# Designing a minibinder against regulatory protein RecX

The target is regulatory protein RecX, from Bacteria candidate phyla.

Target sequence: MGYQKSNETTEEKKALSKALKYLAIKPRSRKELKDKLKEKKFSQDMIENALRKVDDFGYLDDEDFAKSFLELKKGAGKGKIFIARELKRKGVDEEIIKGVLFRFYSETDEHEIAKTLAQKKFPNYPELKPRETIKLKNLLFQRGFSWEIIDKFLTFKN

Starting binder sequence: SERREELEEELEELLEMIEAIAKIYHRRIKRGDGDGLEEFTEAAEAQLIELYREAIEIIEELAKLE

Computed backbone of the complex, before any changes:
């Protein structure tokens, strides 16, 4: 790509600069960036121009955002259902969500994270009383773990 | 003057854009994800060169205004 001199107006440069500043702080979905620019009262035309440019530059990538979001929320002890719901709310396409979860959040990963949460909340894990098992199930449900994982924690010993 | 203020504002925006792109670039390099990394870095570097050239032009114009 050769050098091209910009013909942008000062107002177009301000919108682009703000978009870049938001992206410099952390990865963002296209929808999240658009919403942030709306909060700053840029006109629709300025917002679309900025989004197009950062997209063309390669600085806006919903798949990259989804991967970064997943890694952050895995580290925070969130299950696959929570992550999928939040990514959808943030405007990430469903096929991207499915692909990122398939590639980067194995069933083994989810089980180990759920196990770590159980160990932190219940000192006697895996020796849980029935009341503690119910509490653990509710915790895992609230954290958005898959039903397959939650079912593994429902078994009682004689 | 109005011309000087306009140039100073434009320069400030360019410098902020340079800083933001540098942060995006560093974050991508630090992550180390290999797919498309070379194309990303080449494009980002070309953009930084373009922005530096524009900033130098503004600095030279400001120098003429004393």
């Amino acid at each position: 790509m050769g050098y091209q001199k910009s013909n942008e107006t000062t107002e177009e440069k301000k919108a682009l600069s703000k978009a870049l500043k938001y992206l410099a702080i952390k990865p963002r979905s296209r929808k999240e960036l658009k919403d942030k620019l709306k909060e700053k009262k840029f006109s629709q035309d300025m917002i679309e121009n900025a989004l197009r440019k950062v997209d063309d530059f390669g600085y806006l990538d919903d798949e990259d955002f989804a991967k970064s979001f997943l890694e952050l929320k895995k580290g925070a002890g969130k299950g696959k259902i929570f992550i999928a719901r939040e990514l959808k709310r943030k405007g990430v396409d469903e096929e991207i969500i499915k692909g990122v979860l398939f590639r980067f959040y194995s069933e083994t990963d989810e089980h180990e994270i759920a196990k770590t949460l159980a160990q932190k909340k219940f000192p006697n894990y895996p020796e849980l009383k029935p009341r503690e098992t119910i509490k653990l199930k509710n915790l895992l449900f609230q954290r958005g773990f898959s039903w397959e994982i939650i079912d593994k924690f429902l078994t009682f010993k004689n | 003057s109005e011309r000087r203020e306009e140039l100073e504002e434009e320069l400030e925006e360019l410098l902020e854009m340079i800083e933001a792109i540098a942060k995006i670039y560093h974050r991508r390099i630090k992550r180390g994800d290999g797919d498309g990394l070379e194309e990303f870095t080449e494009a980002a570097e070309a953009q930084l060169i373009e922005l530096y050239r524009e900033a130098i032009e503004i600095i030279e114009e400001l120098a003429k205004l004393e």

All structures and effects on binding described here are computed predictions, not measurements.

## The binder's two helices

Problem: Say whether the binder mutations Leu14Phe and Ile21Lys together are predicted to hurt or help binding.

Solution: They hurt badly, and the mutant cannot be placed reliably on the target. In the starting design, Leu14 only grazes target Lys13, while Ile21 rests against target Leu20 and Tyr59. Putting a charged lysine into that hydrophobic contact is a plausible cause, but a bulkier residue at 14 may also contribute. Neither mutation is kept.

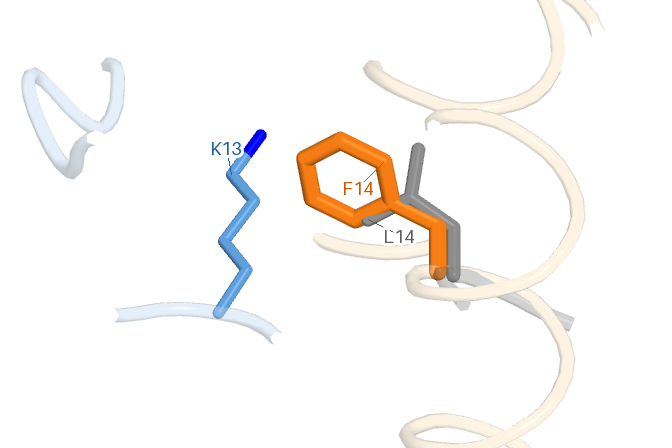
Leu14Phe near target Lys13, with the mutant laid onto the earlier pose and the old side chain in gray, the new one in orange and target residues in blue. Here and below, any dashes link polar atoms that lie close in one sampled model; the text follows the consensus of the predictions, so the two can differ.

Problem: Would you keep the Ala44Pro mutant or drop it?

Solution: Drop it; predicted binding suffers. Ala44, in helix 2, lies against target Tyr59, and proline makes no lasting contact. Binder Gln47 also stops packing against that ring, and binder Asp33 loses its salt bridge to target Lys67. Proline cannot donate a backbone hydrogen bond, so it probably distorts the helix, at a cost that new contacts elsewhere do not repay.

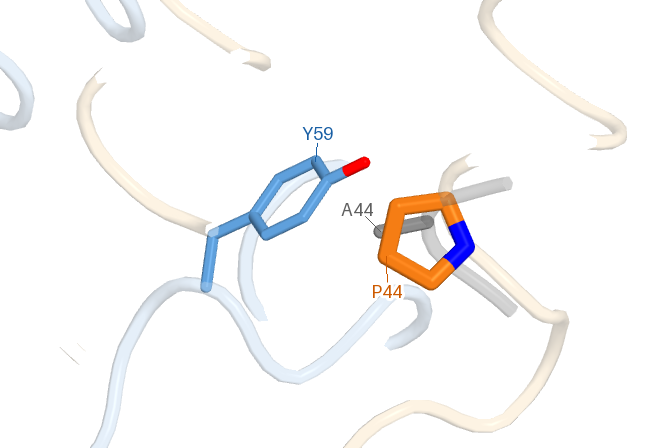
Ala44Pro beside target Tyr59.

Problem: Does Arg27Glu sacrifice predicted binding strength?

Solution: Yes, a great deal, and it is dropped. Arg27, in helix 1, hydrogen-bonds to the backbone of target Leu23 and Ala24 and lies along target Lys26 and Pro27. The mutant has no dependable binding pose. Exposed carbonyl oxygens at the end of a helix suit a positive hydrogen-bond donor, so the shorter, negative glutamate is probably a poor partner.

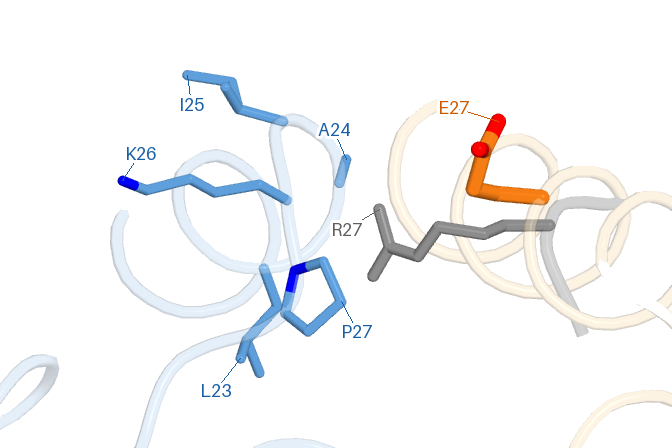
Arg27Glu with target Leu23, Ala24, Lys26 and Pro27.

Problem: Is the interaction with the target likely to be reinforced by Glu13Arg?

Solution: No, it is likely undermined, so the starting design stays. Glu13, in helix 1, touches target Lys14 and hydrogen-bonds to target Ser17. Arginine touches target Lys13 and Ser17 but lacks the hydrogen bond. The salt bridges from binder Glu9 to target Lys14 and from binder Glu54 to target Lys13 also disappear. Added positive charge seems to suit this lysine-rich surface poorly.

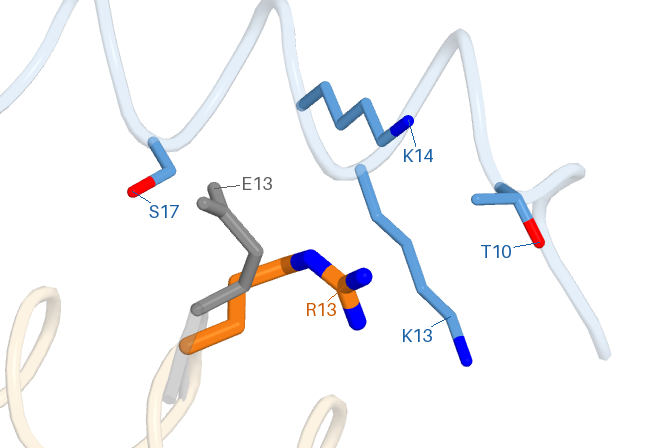
Glu13Arg among target Thr10, Lys13, Lys14 and Ser17.

## The target's N-terminus and the area around Asp64

Problem: Is predicted binding preserved, improved, or reduced following Gln47Asp?

Solution: Improved, and this mutant becomes the best design so far. Gln47, in helix 2, packs against target Phe57 and Tyr59 and hydrogen-bonds to Tyr59. Aspartate keeps the hydrogen bond, trades the packing for contact with target Gly2 and Tyr3, and bonds to the Tyr3 backbone. Binder Leu51 now meets target Tyr3, and binder Glu54 meets target Lys5. The short hydrogen-bond acceptor appears to draw the target's N-terminus into the interface.

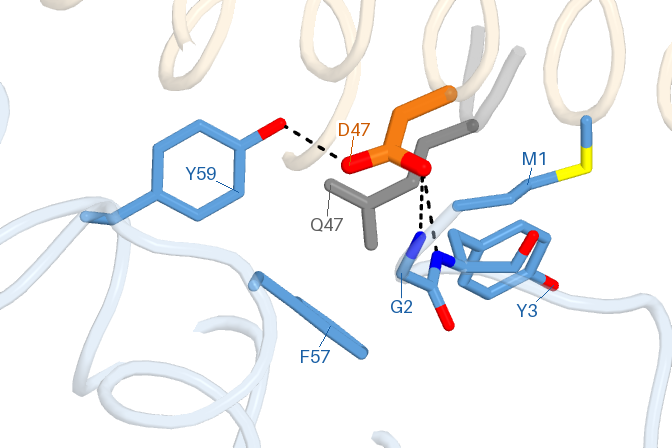
Gln47Asp with target Gly2, Tyr3, Phe57 and Tyr59.

Problem: Say whether Arg31His is expected to hurt or help binding.

Solution: It hurts severely and is not kept. Arg31, late in helix 1, forms a salt bridge with target Asp64 and a hydrogen bond with target Ser68. Histidine holds no stable contact with the target. Being shorter and mostly uncharged at neutral pH, it probably offers neither the reach nor the charge this site needs.

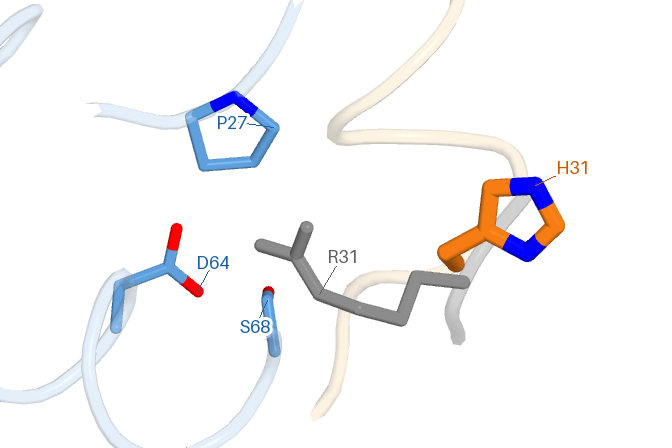
Arg31His with target Pro27, Asp64 and Ser68.

Problem: Would you keep or drop the mutant combining Ala43Gln and Ala44Val?

Solution: Keep it; predicted binding improves, making it the best design so far. In helix 2, Ala43 has no regular partner, whereas glutamine reaches target Phe57. Valine keeps the contact that Ala44 makes with target Tyr59 and offers the ring more nonpolar surface. Elsewhere, binder Glu13 gains a salt bridge to target Lys21, and binder Arg28 bonds to the backbone of target Gly58. The larger side chains may fill spare room, but their contributions cannot be separated.

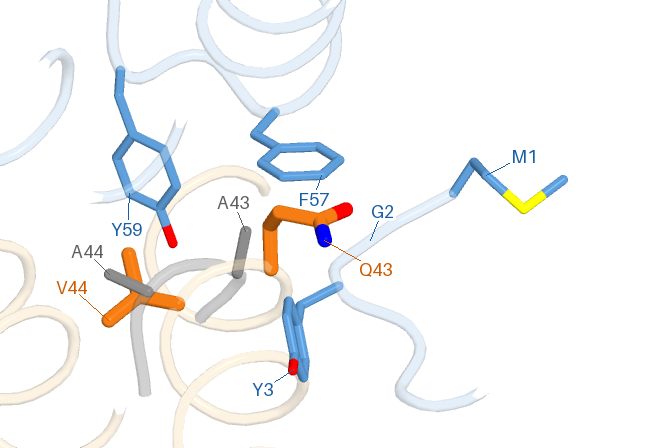
Ala43Gln and Ala44Val with target Met1, Tyr3, Phe57 and Tyr59.

## The surface around target Ala24 and Tyr59

Problem: Does Arg27Leu sacrifice modelled binding strength?

Solution: Yes, so arginine stays. Leucine touches only target Ala24, giving up arginine's hydrogen bonds to the backbone of target Leu23 and Ala24 and its contact with target Lys26 and Pro27. The penalty is milder than with glutamate, though the parent design differs. Neither replacement can donate side-chain hydrogen bonds, which suggests that those bonds matter here.

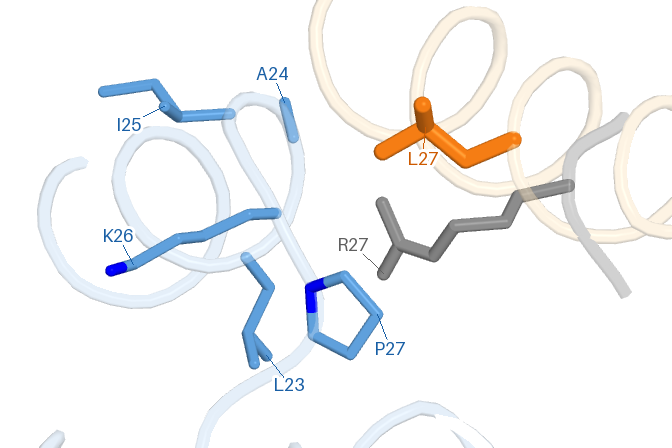
Arg27Leu with target Leu23, Ala24, Lys26 and Pro27.

Problem: Is the interaction likely to be reinforced by Ile24Ala?

Solution: No, it is likely undermined severely, and the mutation is dropped. Binder Ile24, in helix 1, nestles against target Leu23, Ala24 and Tyr59. With alanine in its place, the modelled pose becomes uncertain. A lone methyl group presumably leaves a gap in the hydrophobic centre of the interface.

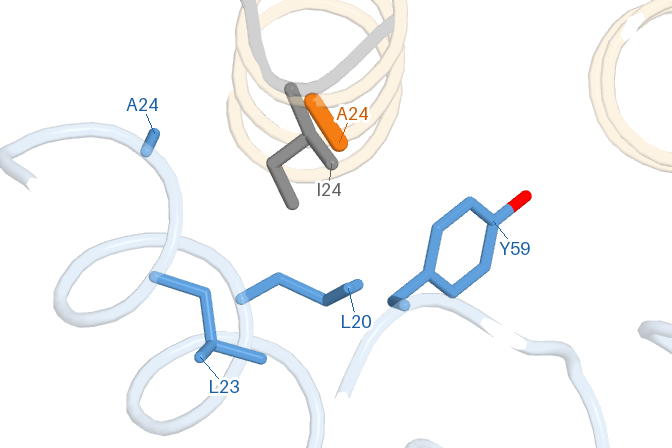
Ile24Ala, laid onto the earlier pose, with target Leu20, Leu23, Ala24 and Tyr59.

Problem: Is computed binding preserved, improved, or reduced following Phe40Trp?

Solution: Reduced, so phenylalanine stays. Phe40, in helix 2, sits against target Gly58 and Tyr59. Tryptophan keeps that packing and adds a hydrogen bond to the Gly58 backbone. However, binder Glu13 loses its salt bridge to target Lys21, and binder Arg31 loses its hydrogen bond to target Ser68. The larger ring may nudge the binder out of position, outweighing the local gain.

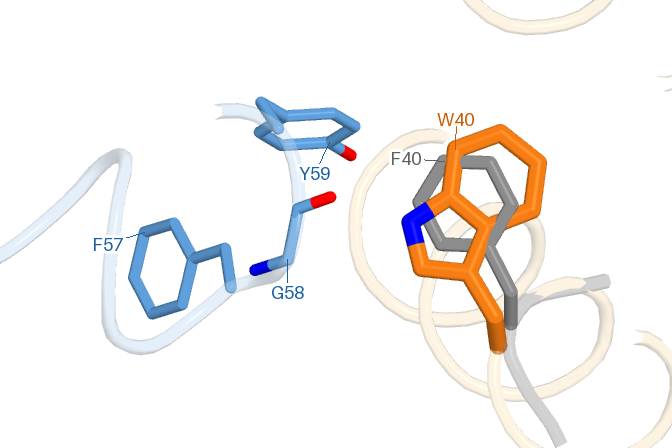
Phe40Trp with target Phe57, Gly58 and Tyr59.

## The side facing the target's lysines and Tyr3

Problem: Say whether Glu16Asn is predicted to hurt or help binding.

Solution: Neither, and the best design so far is unchanged. Glu16, in helix 1, lies against target Lys21 and forms a salt bridge with it. Asparagine keeps the contact without the charge, and binder Glu13 also loses its bridge to that lysine. These ion pairs may be worth little because water competes for exposed charges.

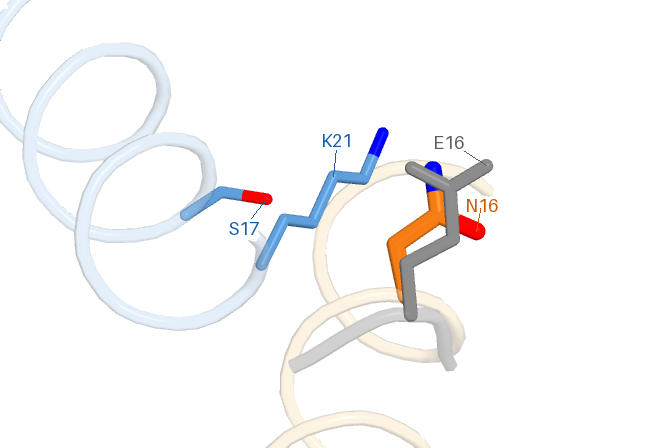
Glu16Asn with target Ser17 and Lys21.

Problem: Would you keep the Glu13Ile mutant or drop it?

Solution: Keep it; predicted binding improves, and it becomes the best design so far. Glu13 touches target Lys14, hydrogen-bonds to target Ser17 and pairs with target Lys21. Isoleucine gives up the polar bonds and packs against target Lys13 and Lys14. Binder Glu16 takes over the bond to Ser17, and binder Ala20 regains contact with Lys21. Lysines have long hydrocarbon stems, which isoleucine can probably cover without the repulsion that arginine would bring.

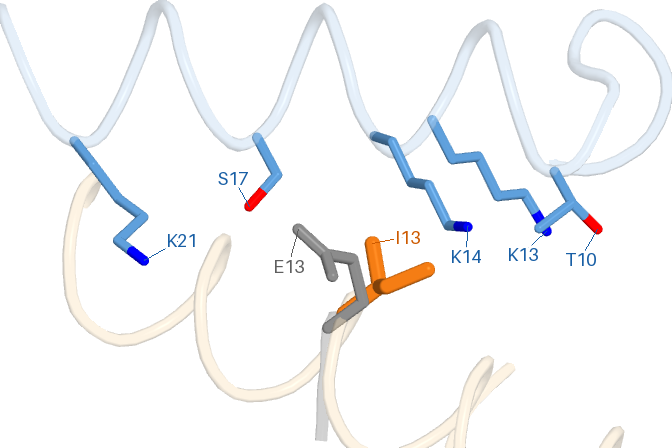
Glu13Ile with target Lys13, Lys14, Ser17 and Lys21.

Problem: Does Glu50Gly sacrifice predicted binding strength?

Solution: No, strength is preserved, but with no gain the mutation is not adopted. Glu50, in helix 2, leans on target Tyr3, which glycine hardly reaches. Meanwhile, binder Leu14 meets Tyr3, binder Gln43 touches target Phe57, and binder Asp47 touches target Gly2. These adjustments may make up for the missing side chain.

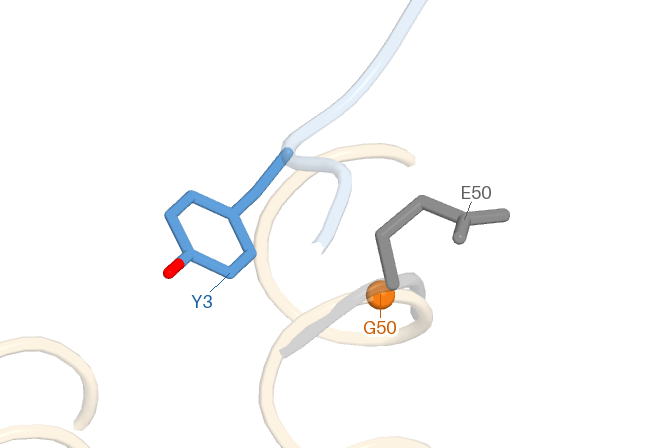
Glu50Gly beside target Tyr3.

Problem: Is the interaction likely to be reinforced by Glu16Asp?

Solution: No, it is likely left as is, and glutamate stays. The shorter aspartate retains both the packing and the salt bridge with target Lys21 but loses the hydrogen bond to target Ser17. Together with the asparagine result, this suggests that neither exact length nor charge is critical at binder position 16.

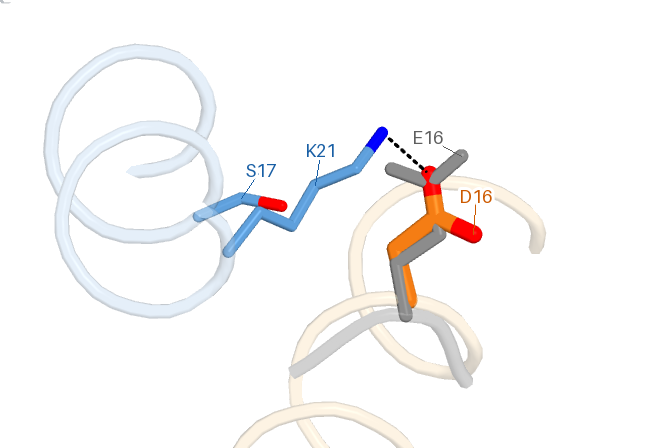
Glu16Asp with target Ser17 and Lys21.

Problem: Is modelled binding preserved, improved, or reduced following Glu57Ser?

Solution: Preserved, and the mutation is not carried forward. Binder Glu57, far along helix 2, forms a salt bridge with target Lys5, whereas the small, neutral serine finds no consistent partner. An ion pair at the edge of the interface, made with a probably flexible stretch of the target, seems to add little.

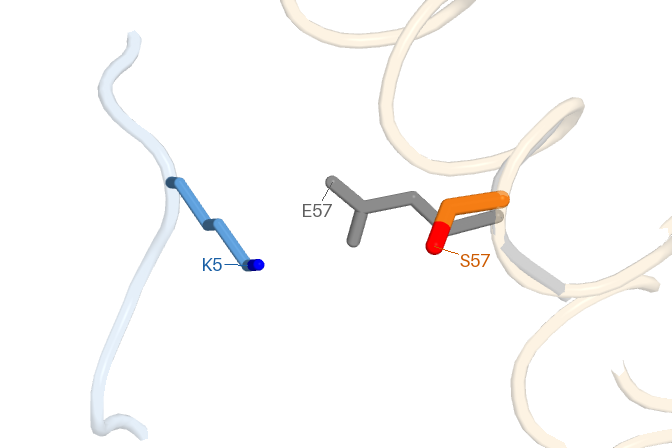
Glu57Ser beside target Lys5.

## The centre and rim of the interface

Problem: Say whether Ile24Thr together with Arg27Leu is expected to hurt or help binding.

Solution: The pair hurts and is dropped. Binder Ile24 fits against target Leu23, Ala24 and Tyr59, but the smaller, more polar threonine only brushes these and target Leu20. Leucine at 27 again touches just target Ala24 and lacks arginine's bonds to the target backbone. Arg27Leu is already unfavorable alone in an earlier design, so threonine's share of the loss is unclear.

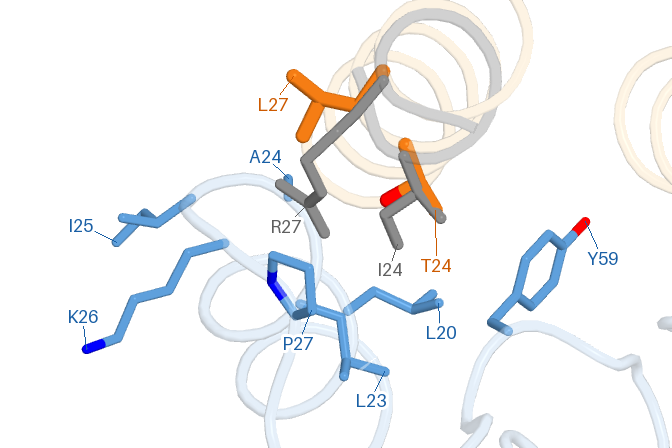
Ile24Thr and Arg27Leu with target Leu20, Leu23, Ala24, Pro27 and Tyr59.

Problem: Would you keep or drop the mutant combining Glu16Asp and Leu37Pro?

Solution: Either way; predicted binding hardly shifts, so the best design so far stays. Aspartate again holds target Lys21 and lets go of target Ser17. Binder position 37 makes no persistent target contact as leucine or proline, while binder Arg28 gains packing and a backbone hydrogen bond with target Tyr59. Proline may be tolerated here because, unlike position 44, this site lies off the interface near the start of helix 2.

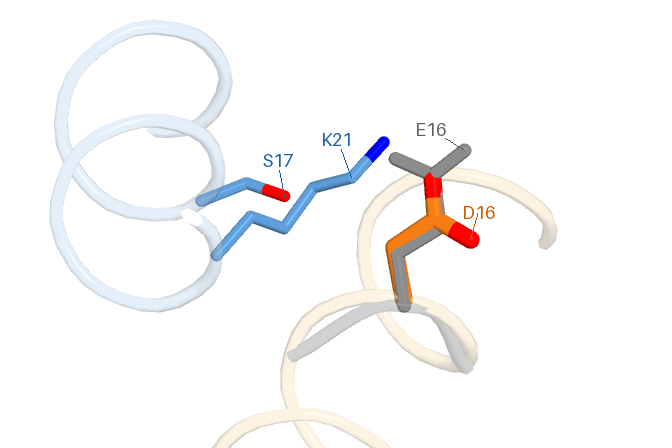
Glu16Asp with target Ser17 and Lys21.

Problem: Does combining Glu16Asp with Glu50Gly sacrifice computed binding strength?

Solution: No, strength is preserved, though the pair is not adopted. Aspartate keeps the salt bridge to target Lys21 without the bond to target Ser17, and glycine all but loses contact with target Tyr3. The adjustments at binder Leu14, Gln43 and Asp47 seen with Glu50Gly alone return. The mutations appear to act independently, each as tolerable together as it is apart.

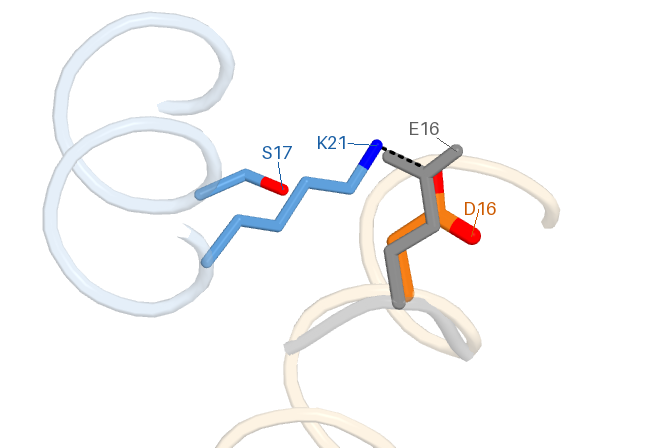
Glu16Asp alongside target Ser17 and Lys21.

## The whole interface

The best design overall carries Glu13Ile, Ala43Gln, Ala44Val and Gln47Asp. It is predicted to bind far better than the starting design, and its interface is modelled with confidence.

Final binder sequence: SERREELEEELEILLEMIEAIAKIYHRRIKRGDGDGLEEFTEQVEADLIELYREAIEIIEELAKLE

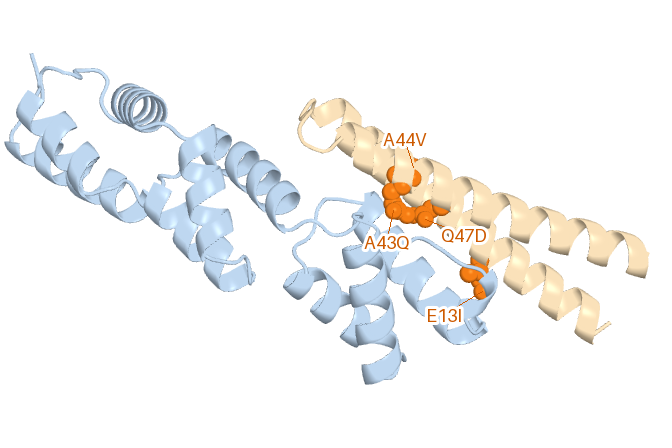
The final complex, with the target in pale blue, the binder in pale orange and the side chains that differ from the start as orange spheres.

The predictions favor a well-filled hydrophobic centre on target Leu20, Leu23, Ala24 and Tyr59. Binder Ile24 is central to it, joined by Met17, Ile21, Phe40 and Val44. They disfavor alanine at 24, tryptophan at 40 and proline at 44. Lysine at 21 is also suspect, although it appears only alongside another mutation.

Beside this centre, they favor long, positive hydrogen-bond donors: binder Arg27 for the backbone of target Leu23 and Ala24, and binder Arg31 for target Asp64. Every replacement tried at these positions weakens predicted binding.

Toward the target's N-terminus, they favor a short acceptor, binder Asp47, linking the backbone of target Tyr3 to target Tyr59. Binder Gln43, which bonds to the backbone of target Met1 in the final model, is favored as a pair with Val44. Against target Lys13 and Lys14, binder position 13 does best with nonpolar isoleucine, and arginine is to be avoided.

Binder positions 16, 37, 50 and 57 tolerate the changes tried. Overall, the predictions favor snug packing, hydrogen bonds to the target's backbone and the Arg31 ion pair over the salt bridges to target Lys5 and Lys21 at the rim.